Mutations in a nanobody designed against an Actinomycetes macro domain

The target was a macro domain-containing protein from Actinomycetes, possibly a single domain of it: MVVIEVVRGDITEENVDAVVTAANESLLGGGGVDGAVHRAAGPRLAEAGAAIGPCLPGDAMATPAFDLDPPIRHVIHTVGPVWEGGDQGEAEVLASCYRRSVQVAEELGARSMAFPAIATGVYGYPAD

The starting nanobody, numbered sequentially along its chain, was: QVQLQESGGGLVQAGGSLRLSCATSTHSISDYNMAWFRQAPGKEREFVAVLYWNGRVTDYANSVKNRFTISRDNAKNTVYLQMNSLKPEDTAVYYCAARTRHIMITDKDDPKNWGQGTQVTVSS

Modelled complex:
């Protein structure tokens, strides 16, 4: 059972086994939460993303956390929808991001994980 | 759950070559990150090489870089380790290992599935 937190603040400061980042398909880094995670983990995170990617929207992949370790051992990269009004299947893709991220955390044996609140605010995830 | 079977081990002279094979009939290897590890007597199992699920990216332990090549044949559902310029210190049991494409293999604790191993002995 993975203890799940939804974090409004700096997710890189959380005392959890895994942090979820809002990645793009390339896994090479971006802005916002993803930018903050990459900056804190260091450049090896993008190298790992390049090796294991690409990651399709609605899916999740895990790499080591590099300079975030300790205490964060894993970064879970999930790719959300491009938001276009909410009627293009975005809710289903976002729900899949949460489901897949939890499944990956379980496969890693993580006991705790943190999701960024920004990803949850649009659809109210993960209510269920 | 993926079942892995290694073959191709044996006795070889220093400077020689050997090719190991790792096959499965239970799953498609293109859904997995596939790796080779080895364990010498009295030592911990150590990473040798990985081929990521996308088929484009490989990585190697420094001790085998430029001498060993990992590859695969998707039609035969088989991963290979070509070992050239073998040295006595390459003597070990070699293990094929797998993990779902969603999780990297970087050390001995990452794979979920292992073969039974094949012995490679390099004599001087």
């Amino acid at each position: 059972m993975v203890v799940i937190e939804v974090v409004r603040g700096d997710i890189t400061e959380e005392n959890v086994d895994a942090v979820v980042t809002a990645a793009n398909e390339s896994l090479l880094g971006g802005g916002g939460v993803d930018g903050a995670v990459h900056r804190a983990a260091g450049p090896r995170l993008a190298e790992a993303g390049a090796a294991i990617g690409p990651c399709l929207p609605g899916d999740a992949m895990a790499t080591p956390a590099f300079d975030l370790d300790p205490p964060i051992r894993h970064v879970i990269h999930t790719v959300g929808p491009v938001w276009e009004g909410g009627d293009q299947g975005e809710a289903e893709v976002l729900a899949s991001c949460y489901r897949r991220s939890v499944q990956v955390a379980e496969e890693l044996g993580a006991r705790s994980m943190a999701f960024p609140a920004i990803a949850t605010g649009v659809y109210g995830y993960p209510a269920d | 759950q993926v079942q892995l079977q290694e073959s191709g081990g044996g006795l070889v002279q220093a400077g020689g070559s050997l090719r190991l094979s790792c096959a499965t009939s239970t799953h498609s290897i293109s859904d997995y990150n596939m790796a080779w590890f080895r364990q010498a007597p009295g030592k911990e199992r150590e990473f040798v090489a990985v081929l990521y699920w996308n088929g484009r990216v490989t990585d190697y332990a420094n001790s085998v870089k430029n001498r060993f090549t990992i590859s695969r044949d998707n039609a035969k559902n088989t991963v290979y380790l070509q070992m050239n310029s073998l040295k006595p210190e390459d003597t070990a049991v070699y293990y094929c290992a797998a993990r779902t494409r969603h999780i990297m293999i970087t050390d001995k604790d990452d794979p979920k599935n292992w073969g039974q191993g094949t012995q490679v002995t390099v004599s001087s």

All structures and binding changes here were computed, not measured, and reflect how a prediction model judged each mutant's interface.

The first mutant, T100S in CDR3, came out about level with the starting design in the prediction. The binder's Thr100 had no steady contact with the target, and serine only grazed the target's Glu107, so the missing methyl group seemed to matter little.

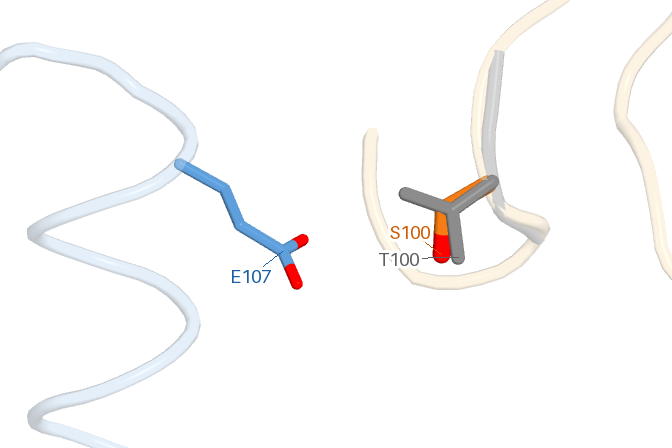
T100S near the target's Glu107, with the old side chain gray, the new one orange and target residues blue. Each close-up shows one of several predicted models, with close polar atoms joined by dashes; the text follows the consensus of the predictions, so the two can differ.

W53V+R99H+M104N fell far behind in the prediction, with no reliable pose. In CDR2, Trp53 had hydrogen-bonded to the backbone of the target's Ile52 and lain against its Pro54 and Met61. In CDR3, Arg99 had bonded to the target's Glu107 backbone, and Met104 had packed against its Ala48, Ile52 and Thr63. Valine lacks the indole's surface and donor, histidine lacks arginine's reach, and asparagine is polar, so any of them could have been responsible.

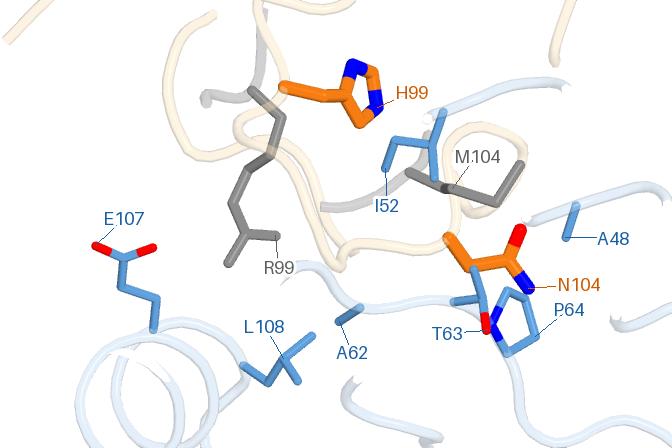
M104N and R99H laid onto the earlier pose, near the target's Ala48, Ile52, Thr63 and Glu107.

With Y52F in CDR2, the prediction put the mutant behind the starting design. Both rings rested on Ala51 in a target helix. The hydroxyl apparently contributed something, though the contacts did not show what.

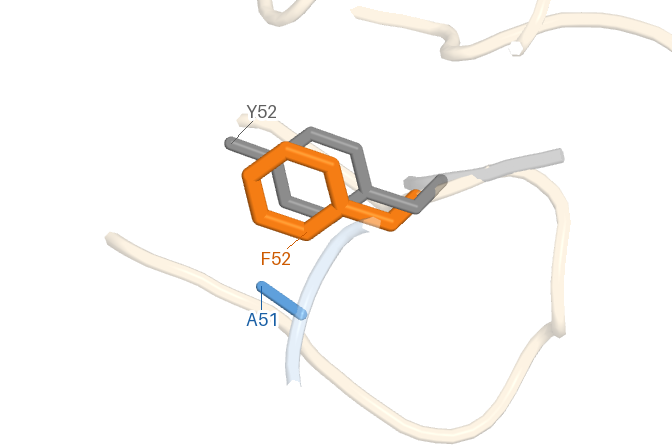
Y52F beside the target's Ala51.

N54I+I103Q+M104F came out far behind, and the model could not place it with confidence. The binder's Asn54 had hydrogen-bonded to the target backbone at Ala51 and Gly53, which an isoleucine side chain cannot do. Its Ile103 had packed against Val104, Glu107 and Leu108 on another target helix. A polar glutamine there, or a rigid ring replacing Met104, may have fitted poorly, but the effects could not be separated.

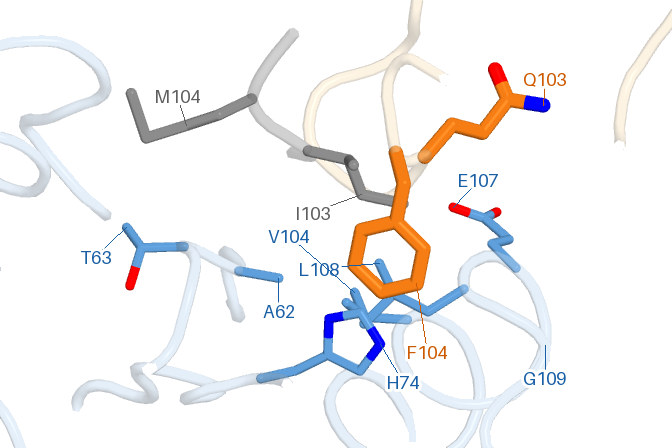
M104F and I103Q laid onto the earlier pose, near the target's Thr63, Val104, Glu107 and Leu108.

The prediction also left Y52R+V57L+I103L far behind, without a dependable pose. The binder's Tyr52 and Val57 had both leaned on the target's Ala51, and the mutations brought a charge and a longer aliphatic chain to that small nonpolar spot. Position 103 stayed hydrophobic but changed its branching. No single mutation could be blamed.

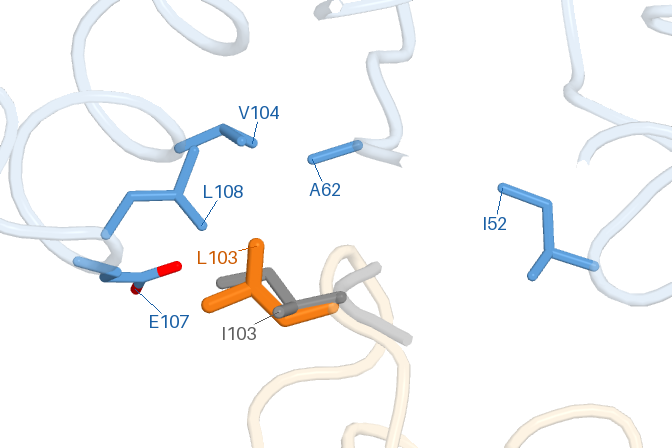
I103L near the target's Val104, Glu107 and Leu108.

M104L alone came out far behind in the prediction. Methionine had lain among the target's Ala48, Ile52 and Thr63, where helix meets strand, whereas the leucine mutant had no convincing pose. Since leucine is also hydrophobic, the site probably depended on shape, suiting a long, flexible, unbranched chain.

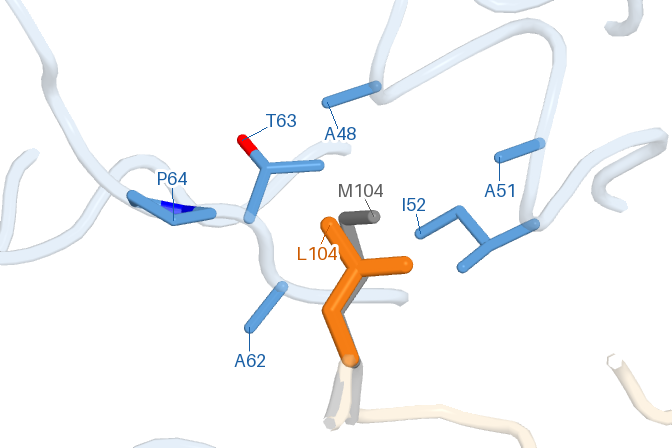
M104L among the target's Ala48, Ile52 and Thr63.

N54S in CDR2 came out ahead in the prediction and became the running best. Asparagine's hydrogen bonds to the target backbone at Ala51 and Gly53 disappeared, and serine merely brushed Gly53. The contacts did not explain the gain, though a smaller side chain may have sat more easily where the target helix turns into a loop.

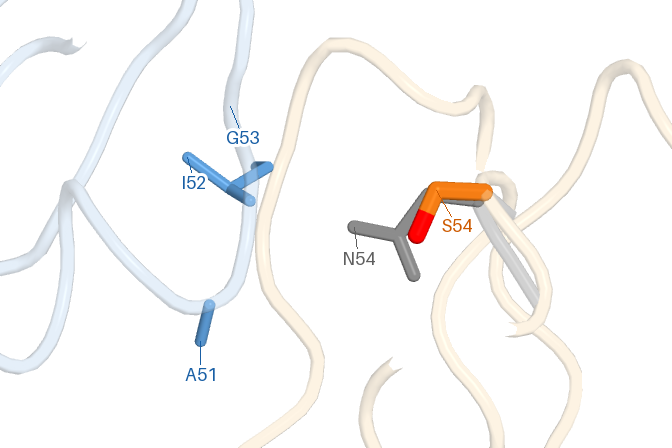
N54S beside the target's Ala51, Ile52 and Gly53.

K108W in CDR3 finished behind the running best in the prediction. The binder's Lys108 had made no lasting contact, while tryptophan packed against the target's His74. The binder's Met104 also gained a backbone hydrogen bond to the target's Ala62 and packing against Pro64. These additions did not account for the loss; the bulky ring may have shifted the loop unfavorably.

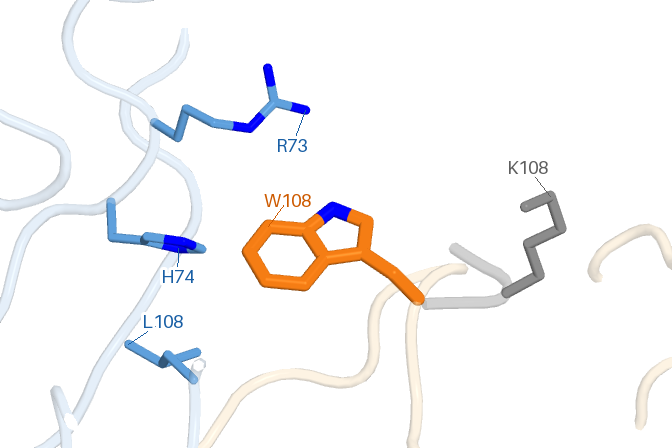
K108W near the target's Arg73, His74 and Leu108, with the old binder laid onto the new pose.

For S54N+M104I+K112L, the predicted result was far behind. Asn54 recovered its hydrogen bonds, undoing the earlier favorable mutation. Ile104 kept the target's Ala48 and Thr63, added Pro64 and a backbone bond to Ala62, but lost Ile52. Leu112 gave up lysine's faint contact with the target's Glu107. Elsewhere, the binder's Thr106 reached Pro64 and its Arg99 lost the bond to Glu107. Losing the Ile52 contact fitted a preference for methionine at 104, although this mutant did not isolate it.

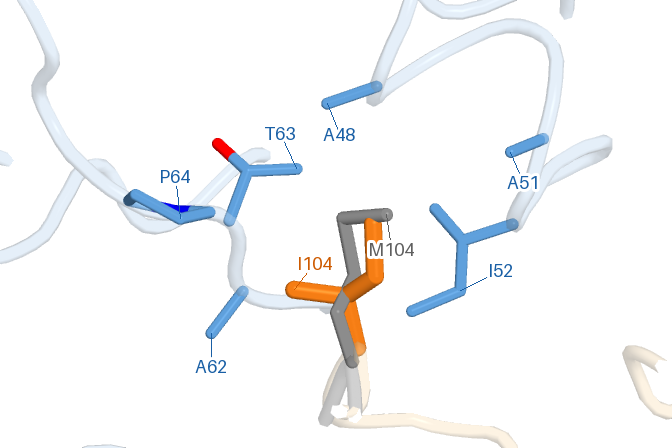
M104I among the target's Ala48, Ile52, Thr63 and Pro64.

Y52D+S54P+R101L landed far behind in the prediction, its pose uncertain. In the running best, CDR3's Arg101 formed a salt bridge with the target's Asp59, which leucine cannot make. Aspartate replaced the ring on the target's Ala51 with a short charged group, and proline could have constrained the CDR2 backbone. Each was a plausible cost.

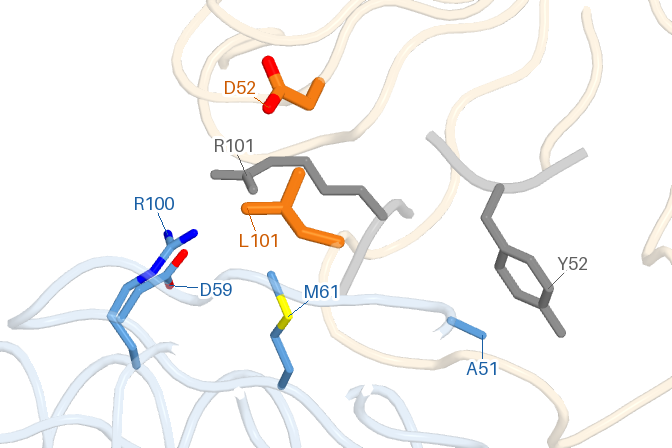
R101L and Y52D near the target's Ala51, Asp59, Met61 and Arg100.

H102Y in CDR3 came out roughly even with the running best and was not kept. Histidine had hydrogen-bonded to the target's Asp59 and Arg100, packed against its Met61 and paired backbone to backbone with its Ala62. Tyrosine kept only the packing and the backbone bond. Those may have been the more important interactions, or the larger ring may have made up the difference.

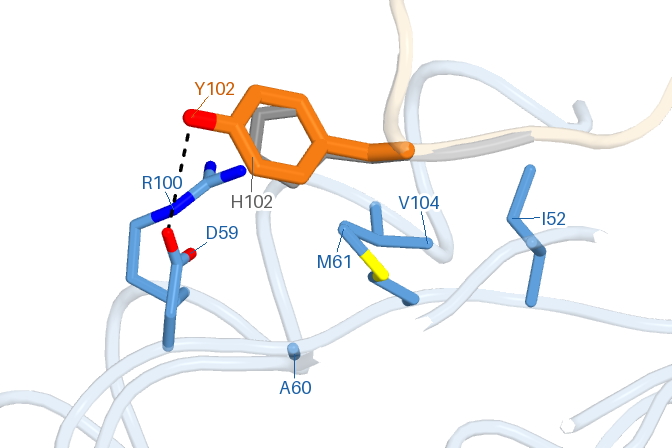
H102Y near the target's Asp59, Met61 and Arg100.

The model placed Y52R+R101Q+H102L far behind and could not settle on a binding mode. The mutant lacked the rings that had rested on the target's Ala51 and Met61, along with the charge that had paired with Asp59. Arginine at 52 had now appeared in another losing combination, which was suggestive without establishing a cause.

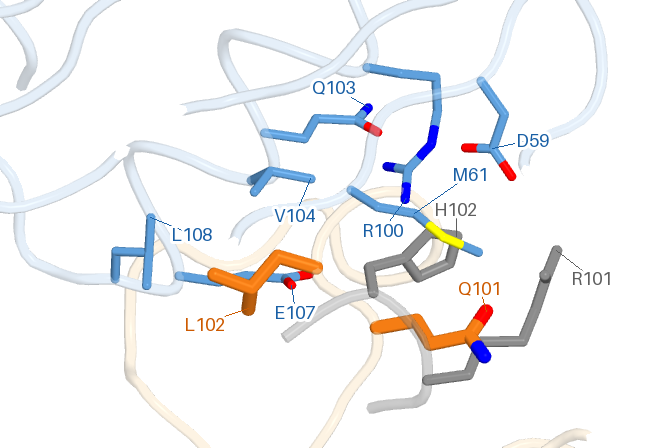
H102L and R101Q laid onto the earlier pose, near the target's Asp59, Met61 and Arg100.

N33I+R56H+K112L trailed far behind in the prediction, again with no trustworthy pose. The original residues had only skimmed the target: Asn33 of CDR1 at Ile52, Arg56 of CDR2 at Gly53 and Pro54, and Lys112 of CDR3 at Glu107. Such light contacts did not explain so large a loss. These residues may have helped shape the loops or complemented the target's charge.

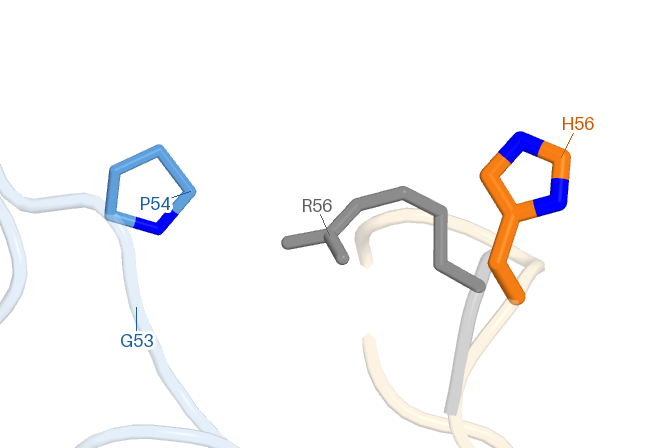
R56H laid onto the earlier pose, beside the target's Gly53 and Pro54.

Y52I+R101E+K112Q also came out far behind, with its placement unresolved. Isoleucine removed the aromatic face from the target's Ala51. Glutamate put a negative charge where Arg101 had paired with the target's Asp59, and glutamine removed a positive one near its Glu107. Repulsion from these acidic residues was a reasonable suspect, though it was not tested alone.

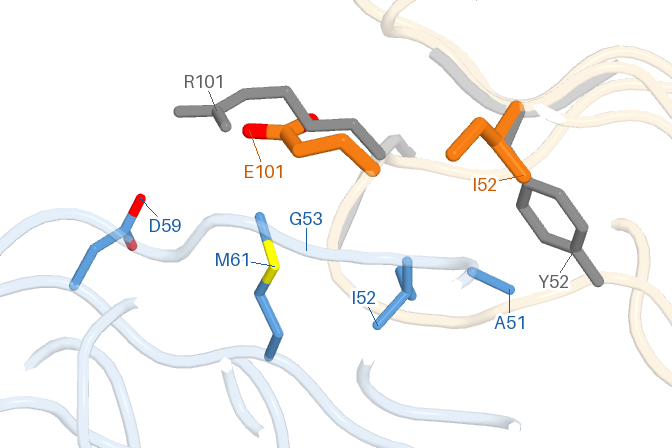
Y52I and R101E laid onto the earlier pose, near the target's Ala51, Asp59 and Met61.

On its own, I103L came out ahead in the prediction and was carried forward with N54S. Leucine packed against the target's Glu107 and Leu108, as isoleucine had in the running best, while the binder's Arg99 lost its bond to the Glu107 backbone. The contacts offered no clear reason, but branching farther from the backbone may have fitted the helix surface better. The earlier loss with Y52R+V57L+I103L therefore probably involved the other mutations.

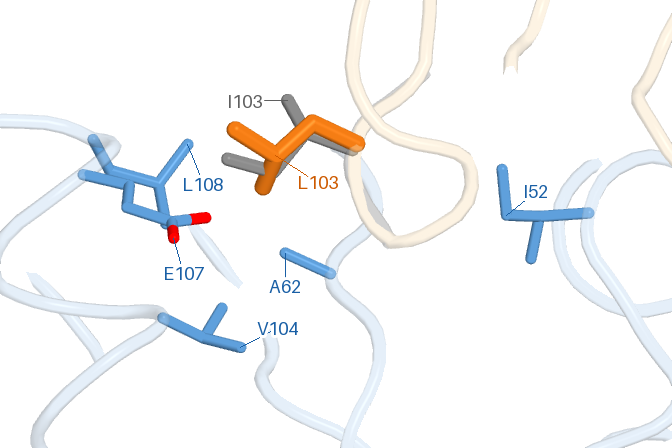
I103L against the target's Val104, Glu107 and Leu108.

L103R dropped far behind in the prediction, and no credible pose emerged. Although the target's Glu107 might seem a natural partner for arginine, leucine had been packing against it and Leu108. That patch apparently suited a compact nonpolar side chain better than a long charged one.

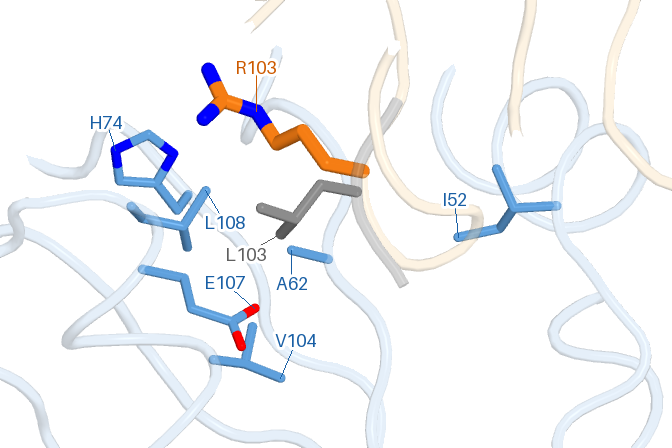
L103R near the target's Val104, Glu107 and Leu108.

S28T+I29L+V57S moved ahead in the prediction and became the running best. Neither CDR1 position, 28 or 29, held a steady target contact before or after. Ser57 packed against the target's Ala51 as valine had, and the binder's Arg101 lost its salt bridge to Asp59. The contacts left the gain unexplained, and it could not be assigned to one mutation, but the salt bridge was evidently dispensable in this design.

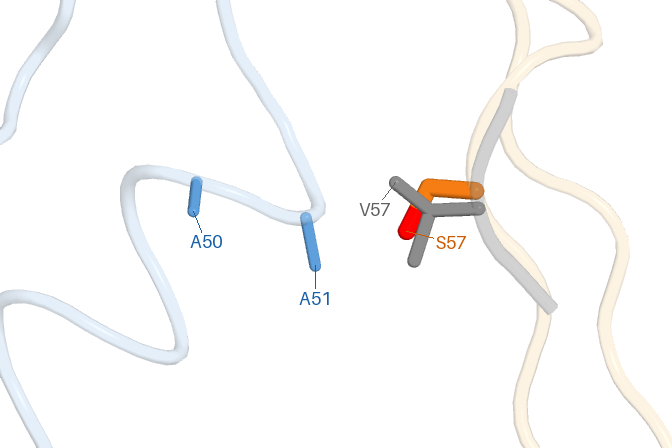
V57S beside the target's Ala50 and Ala51.

N33S+Y52K+W53F came out far behind, and the model could not position it reliably. In the running best, Asn33 grazed the target's Ile52, and Tyr52 packed against Ala51 and Ile52. The binder's Trp53 covered the target's Gly53, Pro54 and Met61 while bonding to the Ile52 backbone. Phenylalanine lacks the indole's donor and lysine trades a ring for a charge, so this CDR2 contact surface was probably disrupted.

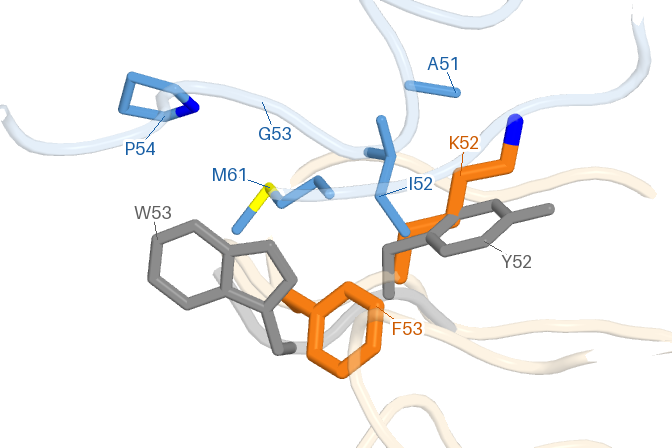
W53F and Y52K laid onto the earlier pose, near the target's Ala51, Ile52, Pro54 and Met61.

The best design overall carried S28T+I29L+N54S+V57S+I103L. It came out far ahead of the start in the prediction, with a confidently modelled interface.

Its sequence was: QVQLQESGGGLVQAGGSLRLSCATSTHTLSDYNMAWFRQAPGKEREFVAVLYWSGRSTDYANSVKNRFTISRDNAKNTVYLQMNSLKPEDTAVYYCAARTRHLMITDKDDPKNWGQGTQVTVSS

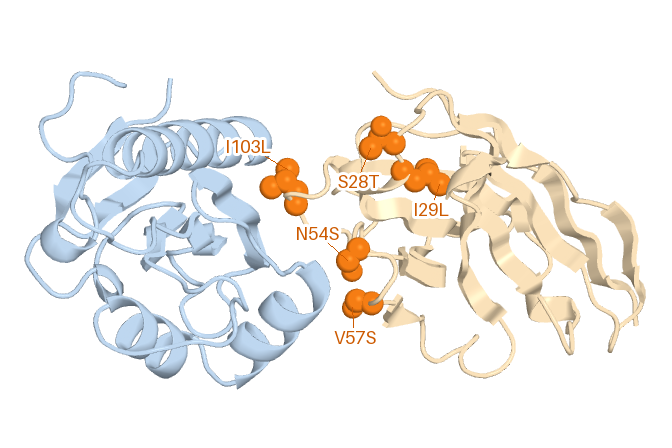
The final complex, with the target pale blue, the binder pale orange and side chains that differ from the start as orange spheres.

The predictions favored a binder gripping the target with CDR2 and CDR3. In CDR2, that meant tyrosine at 52 against the target's Ala51 and Ile52, and tryptophan at 53 bonding to the Ile52 backbone and covering Gly53, Pro54 and Met61, although Trp53 was never changed alone. Serine was preferred to asparagine at 54 and was accommodated at 57. In CDR3, histidine or tyrosine served at 102, packing on the target's Met61 and pairing with its Ala62 backbone. Leucine was favored at 103 against the target's Glu107 and Leu108, and unbranched methionine at 104 among its Ala48, Ile52 and Thr63.

The predictions argued against arginine at binder position 103, leucine at 104, tryptophan at 108 and removing the Tyr52 hydroxyl. Charged residues at 52 fared badly too, though only in combinations. Extra contacts were a poor guide, since every predicted gain came with the loss of a hydrogen bond or salt bridge while the aromatic and nonpolar core stayed in place.